# Side-chain changes in a minibinder for a Crotalaria pallida TF-B3 protein

The target is a TF-B3 domain-containing protein from Crotalaria pallida.

Target sequence, possibly one domain of the protein: MAGNQAMEATTVLDELVTHYDATKEYFDVDNNFMAKFHNSLGVNWNIYTPEGRRFKFYFAQGFATLTGRVIAGWKDFCQEENINNGDRVVFHYLGFSKFKFIREAVPQNAQ

Starting minibinder: DFVEVEELKELVERGGTLRFKVGDYDIILRVEKNGAATIIIEYEGEVYYDNKFFLPKDPEEAVELIEQQIKHSIENVKEDIEEKRRRR

Folding the sequences together gives this model.
């Protein structure tokens, strides 16, 4: 459990929402998100799961158009995290290319 | 940190490469004239961080962004190093 205290500045700046399209290796980053945060986004993104796993996405930015696309790591993430084609995927942006994957709670049957 | 503000301003305006240390980390900061900036961080001779981002046109905003990117990049490298040590 060493080192967890140094990284506890976990202010959520905004949400990034996308959908998994299994026919693509990429997703386009929402334009409103790009308008707000493009300067703090680098080509390597860190994606943290609630279980503490870390994934890396490779991000490409269109400077003149303020557009962006995650071009690598996305499909592997979806497969490893059991995300189905068509599912909505939500990330909380923590700043400087750090994101937390938000897993919606699965309703539990009363047993 | 502030001792290098004038070097960062010159780098932002003219482009180029700076190499310096922060603690045990070797930082290579490159700024291209098109506004692209690259940060490479080495620790014990190995590359741990290689990131690229774009700078705003205002030089003071660009310097502030670079300073924040260096700070956060070092935090990311510390996390990578700790993860490697825990997951042999």

All the structures and binding outcomes here come from computation, not from measurement.

## 1. Asn51→Asp

Asn51, on the binder's fourth strand, rests against target Gly42. The binder carrying Asn51→Asp is predicted to far outperform the starting design, and becomes the best design so far.

Asp51 lies against target Gly42 and Val43 and hydrogen-bonds to the Val43 backbone. Nearby, binder Phe54 gains a backbone hydrogen bond to target Asn39, and binder Pro56 settles against that same residue. A carboxylate is a good acceptor for a backbone NH, so it probably anchors the strand along this target loop.

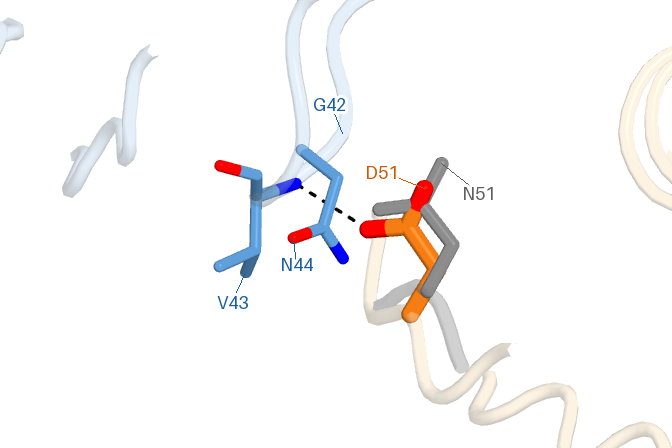
Asn51→Asp beside target Gly42, Val43 and Asn44, with the old side chain in gray, the new one in orange and target residues in blue. Here and below, any dashes link polar atoms that lie close in one sampled model; the description keeps to bonds found in a majority of the models.

## 2. Glu79→Asp

Glu79, on the binder's second helix, touches target Tyr48 and Arg54, hydrogen-bonding to the tyrosine and forming a salt bridge with the arginine. Introduced into the binder, Glu79→Asp compromises the predicted affinity, so Glu79 stays.

Aspartate keeps the hydrogen bond but loses the salt bridge and the packing. The charge is unchanged, so the likely problem is its shorter reach.

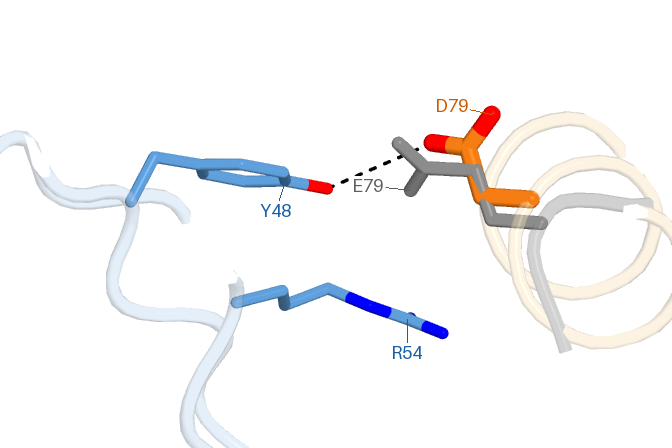
Glu79→Asp with target Tyr48 and Arg54.

## 3. Asn76→Asp

Asn76, on the same helix, hydrogen-bonds to target Asn46. If Asn76→Asp is applied, binding is expected to stay about flat, and the substitution is not kept.

Asp76 makes the same bond, while binder Asp51 picks up contact with target Asn44. Amide and carboxylate can both accept a hydrogen bond, which may make them interchangeable here.

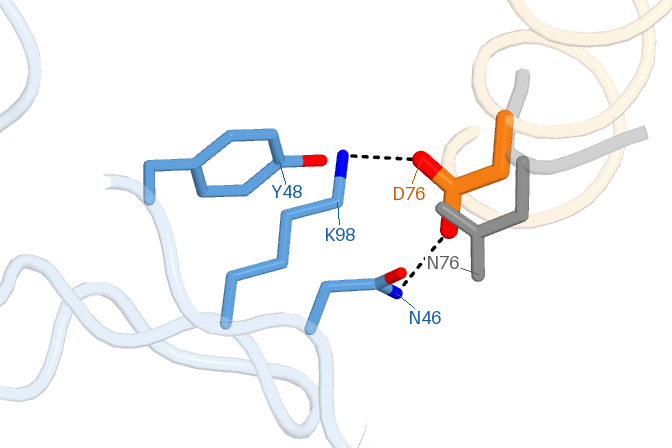
Asn76→Asp with target Asn46, Tyr48 and Lys98.

## 4. Phe54→Gly

Binder Phe54, on the fourth strand, sits against target Gln61 and Phe63 while its backbone bonds to target Asn39. The computed affinity of the Phe54→Gly variant comes out far behind the best design so far, and it is dropped.

Gly54 only grazes Asn39 and Phe63, and the backbone bond is gone. Glycine offers no side chain to lay against Phe63, and its flexibility probably loosens the strand too.

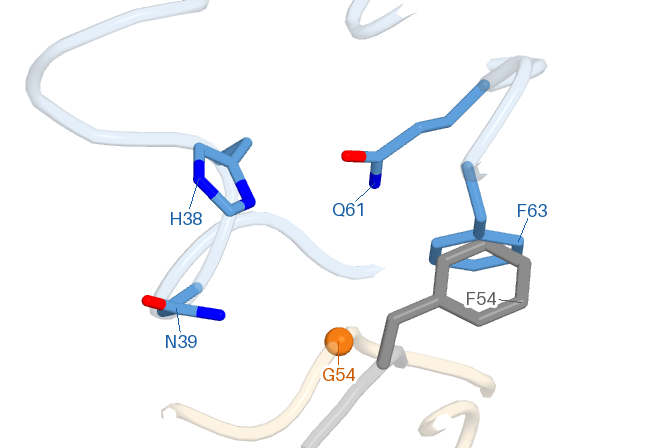
Phe54→Gly with target His38, Asn39, Gln61 and Phe63.

## 5. Asp51→Leu

Binder Asp51 lies against target Gly42 and Val43, bonded to the latter's backbone. With Asp51→Leu, the binder is a much weaker predicted hit than the best design so far, so aspartate remains.

The variant has no reliable modelled pose from which to read contacts. Leucine resembles aspartate in shape but cannot hydrogen-bond through its side chain, which suggests that this spot needs a polar partner.

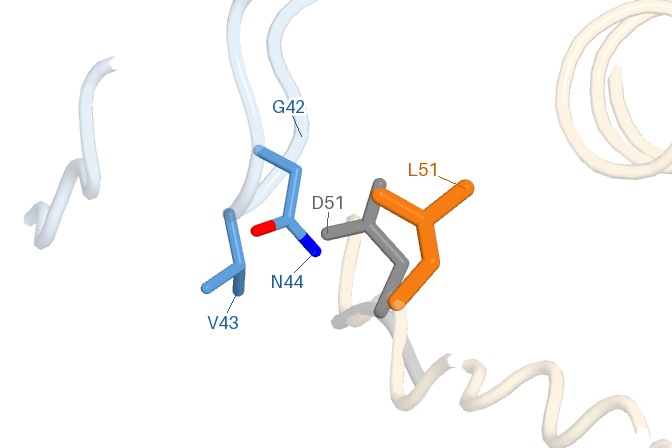
Asp51→Leu with target Gly42, Val43 and Asn44.

## 6. Phe54→His and Glu83→Arg

Binder Phe54 contacts target Asn39, Gln61 and Phe63, while Glu83, on the second helix, forms a salt bridge with target Arg54. Computationally, the binder carrying both substitutions binds very unfavorably compared with the best design so far, and neither is kept.

Its placement on the target is uncertain. Arg83 would put a positive charge near Arg54, and histidine is a smaller, more polar ring than phenylalanine, but their effects cannot be separated.

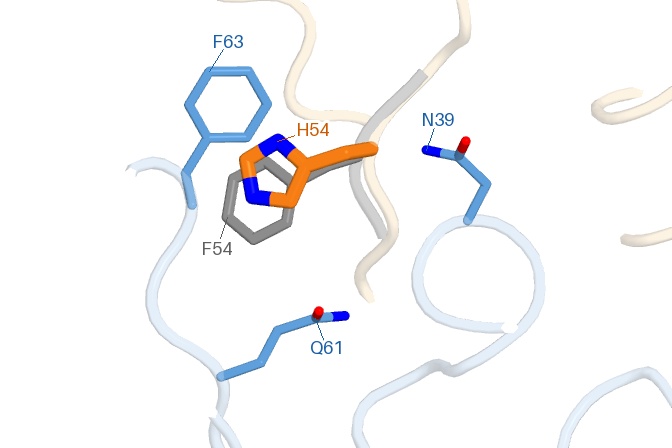
Phe54→His with target Asn39, Gln61 and Phe63, the variant overlaid on the earlier design's pose.

## 7. Glu13→Lys and Lys52→Leu

Glu13, on the binder's first helix, has no lasting target contact, and Lys52, on the fourth strand, brushes target Leu41, Gly42 and Val43. The variant with Glu13→Lys and Lys52→Leu is predicted to outperform the best design so far, and both carry forward.

Lys13 also makes no lasting contact, and Leu52 brushes the same residues that lysine did. Leucine may suit this fairly nonpolar stretch, but the contacts don't explain the gain, and neither substitution can claim it alone.

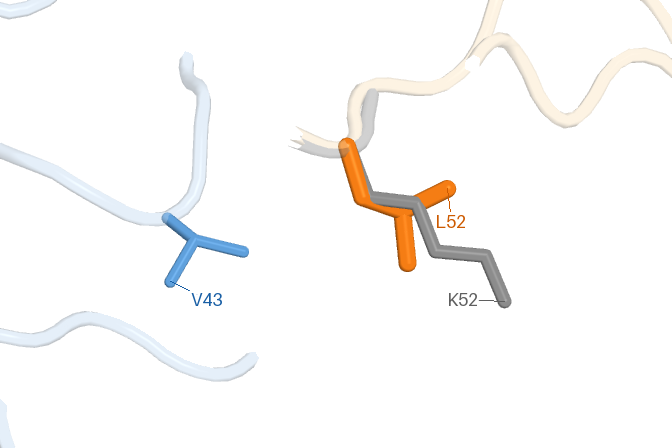
Lys52→Leu beside target Val43.

## 8. Asn76→Asp

In the updated binder, Asn76 only skims target Asn46 and Arg54. Introducing Asn76→Asp here leaves the predicted affinity roughly conserved, so asparagine stays.

Asp76 hydrogen-bonds to Asn46 and forms salt bridges with target Arg54 and Lys56. Binder Asp80 already pairs with those basic residues in the starting design, so another acid may add little beyond the cost of shedding its water.

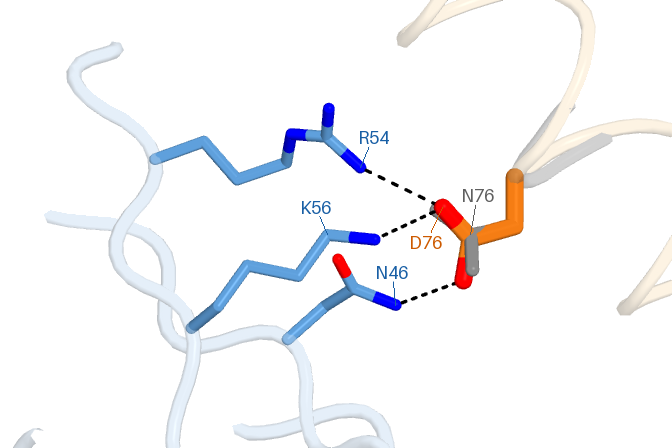
Asn76→Asp with target Asn46, Arg54 and Lys56.

## 9. Tyr48→Trp

The binder's own Tyr48, on the fourth strand, makes no sustained contact with the target. If Tyr48→Trp is applied, binding is expected to go up, and this variant becomes the best design so far.

Trp48 makes no sustained contact either, and binder His72 loses its packing against target Lys98. The larger ring might steady the binder's fold, but the interface offers no explanation.

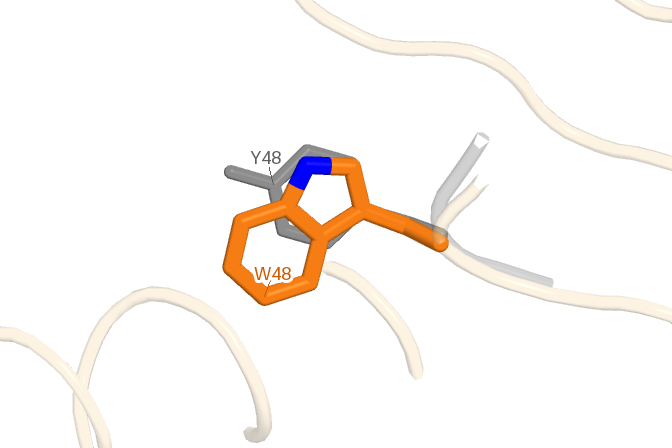
Tyr48→Trp on the binder, with no target residue near enough to draw.

## 10. Gln69→Arg

Gln69, on the binder's second helix, lightly touches target Ser40 and Phe96. The modelled affinity of the Gln69→Arg variant comes out far behind the best design so far, and it is discarded.

Yet Arg69 lies against Phe96 and hydrogen-bonds to target Ser97 and the Ser40 backbone. These contacts don't account for the loss. Perhaps confining a long, charged side chain here costs more than its bonds repay.

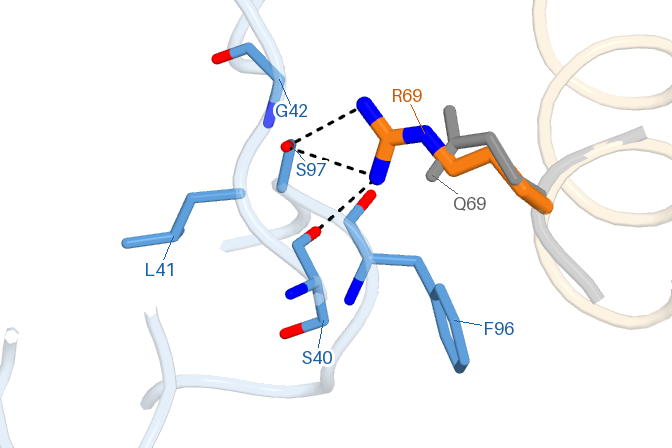
Gln69→Arg with target Ser40, Leu41, Gly42, Phe96 and Ser97.

## 11. Phe53→Ser and Glu83→Lys

Binder Phe53, on the fourth strand, grazes target Asn39, Leu41 and Gly42, and binder Glu83 pairs with target Arg54. With Phe53→Ser and Glu83→Lys, the binder is a far weaker predicted hit, and both are left behind.

The binder adopts a different pose, in which neither new residue holds a target contact. Losing the ring may unsettle the strand, and reversing the charge removes a salt bridge. Either or both could be responsible.

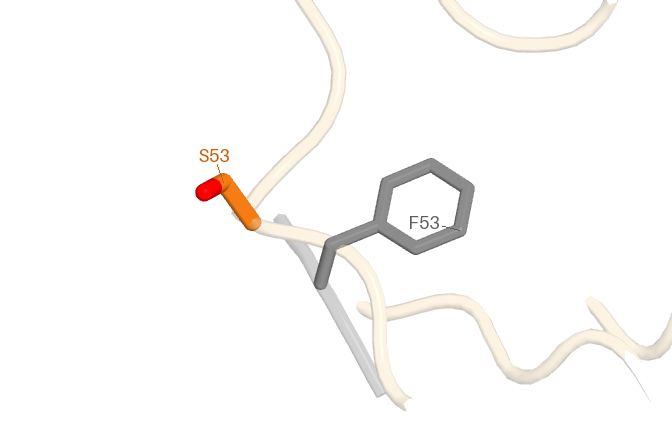
Phe53→Ser, with the old binder overlaid on the new pose and no target residue near enough to draw.

## 12. Phe54→Tyr and Ser73→Asp

Binder Phe54 contacts target Asn39, Gln61 and Phe63, while Ser73, on the second helix, has no regular target partner. Computationally, the variant with Phe54→Tyr and Ser73→Asp binds much less favorably than the best design so far, and is rejected.

Tyr54 retains phenylalanine's contacts, and Asp73 finds no partner. Binder Asn76 switches its hydrogen bond from target Arg54 to Asn46. Such modest shifts leave the drop unexplained, though an unpaired charge or the added hydroxyl could be costly.

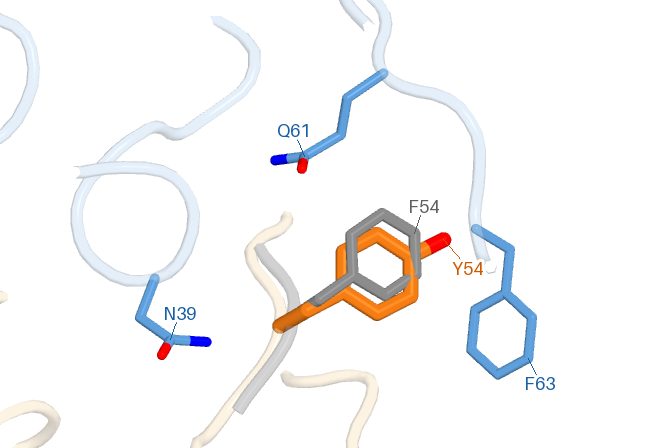
Phe54→Tyr with target Asn39, Gln61 and Phe63.

## 13. Phe54→Tyr and Gln69→Arg

This variant replaces binder Phe54, beside target Asn39, Gln61 and Phe63, and binder Gln69, which brushes target Ser40 and Phe96. It is predicted to underperform the best design so far by a wide margin, and neither substitution is kept.

Tyr54 again preserves the old contacts, while Arg69 meets Phe96 and bonds to the Ser40 backbone. Gln69→Arg causes a large predicted loss by itself, so tyrosine need not be at fault, though it does not rescue the design.

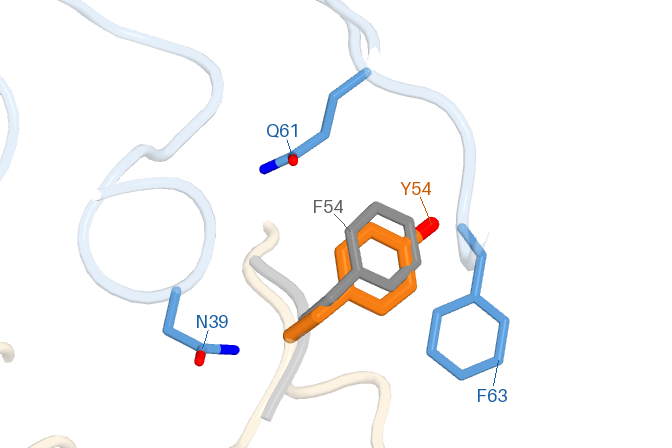
Phe54→Tyr, from the variant that also carries Gln69→Arg, with target Asn39, Gln61 and Phe63.

## 14. Lys71→Phe

Lys71, on the binder's second helix, has no persistent target contact. Introduced into the binder, Lys71→Phe leaves the computed affinity about the same, and lysine is retained.

Phe71 doesn't engage the target either. Target Lys98 trades its salt bridge with binder Glu75 for a hydrogen bond and packing with binder His72, an exchange that may roughly balance.

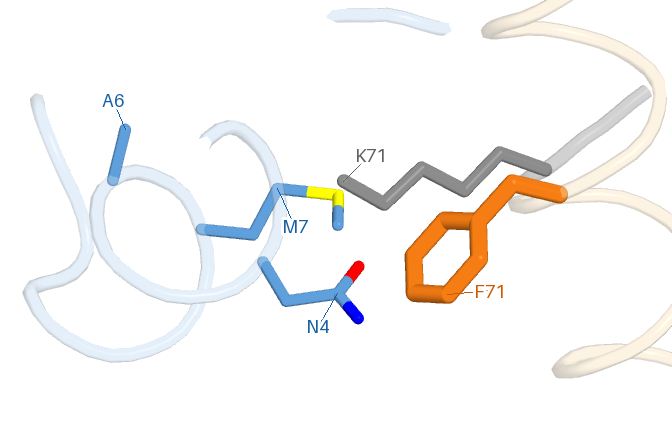
Lys71→Phe with target Asn4, Ala6 and Met7.

## 15. Phe54→Asn

Binder Phe54 rests on target Gln61 and Phe63, its backbone bonded to target Asn39. If Phe54→Asn is applied, binding is expected to stay essentially flat, and the best design so far stands.

Asn54 keeps the backbone bond and the Phe63 contact but gives up Gln61, and binder Asn34 also comes away from Phe63. An aromatic ring therefore seems dispensable. What asparagine preserves and glycine loses, the Asn39 bond and some packing on Phe63, probably matters more.

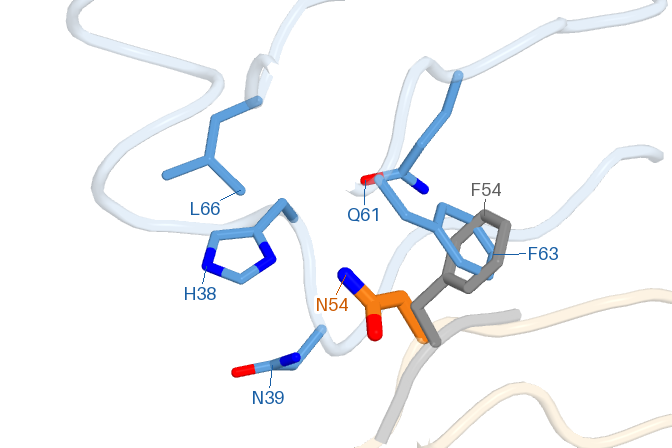
Phe54→Asn with target His38, Asn39, Gln61, Phe63 and Leu66.

## 16. Leu55→Gln

Leu55, in the binder loop after the fourth strand, makes only glancing contact with target Asn39. The predicted affinity of the Leu55→Gln variant comes out far behind the best design so far, so leucine stays.

Gln55 touches Asn39 just as lightly, but the backbone bonds from binder Asp50 to target Asn44 and from binder Phe54 to Asn39 disappear. Binder Asn34 also leaves target Phe63, although binder Asn76 gains a bond to target Asn46. Leucine's nonpolar side chain probably helps hold the strand in position.

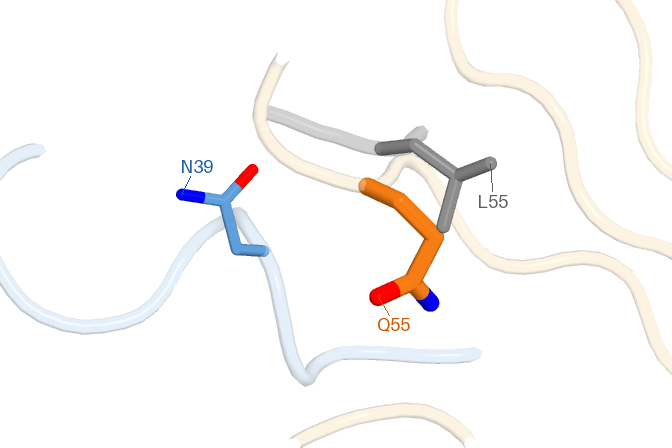
Leu55→Gln beside target Asn39.

## The final design and what the target wants

The best design overall is variant 9, which carries Glu13→Lys, Tyr48→Trp, Asn51→Asp and Lys52→Leu. It is predicted to bind far better than the starting design, with a confidently modelled interface.

Final sequence: DFVEVEELKELVKRGGTLRFKVGDYDIILRVEKNGAATIIIEYEGEVWYDDLFFLPKDPEEAVELIEQQIKHSIENVKEDIEEKRRRR

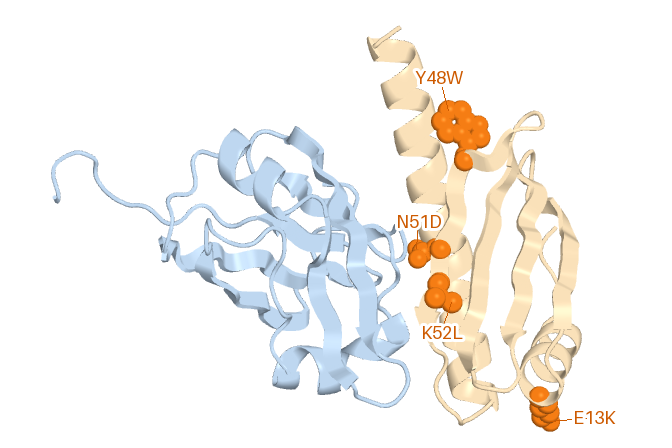
The final complex, with the target in pale blue, the binder in pale orange and side chains that differ from the start as orange spheres.

The predictions favor a binder strand held along target Asn39 to Asn44 by backbone hydrogen bonds from Asp50, Leu52 and Phe54. Position 51 does best with aspartate, a short acceptor for the Val43 backbone. Position 54 needs a side chain that meets target Phe63 while preserving the Asn39 bond, and either phenylalanine or asparagine serves. Leu55 appears to support this arrangement. Trp48 and the pairing of Lys13 with Leu52 are also favored, for reasons the contacts don't reveal.

On the second helix, the modelled interface has binder Leu65, Gln68 and His72 against target Phe96, and acidic residues at 75, 79, 80 and 83 facing the target's basic Lys98, Arg54 and Lys56. Position 79 prefers glutamate's reach to aspartate's, while 76 accepts asparagine or aspartate and 71 accepts lysine or phenylalanine.

The predictions argue against leucine at binder position 51, glycine at 54, glutamine at 55 and arginine at 69. A positive charge at 83, Ser53, His54, Tyr54 and Asp73 also warrant caution, though each appears only alongside another substitution.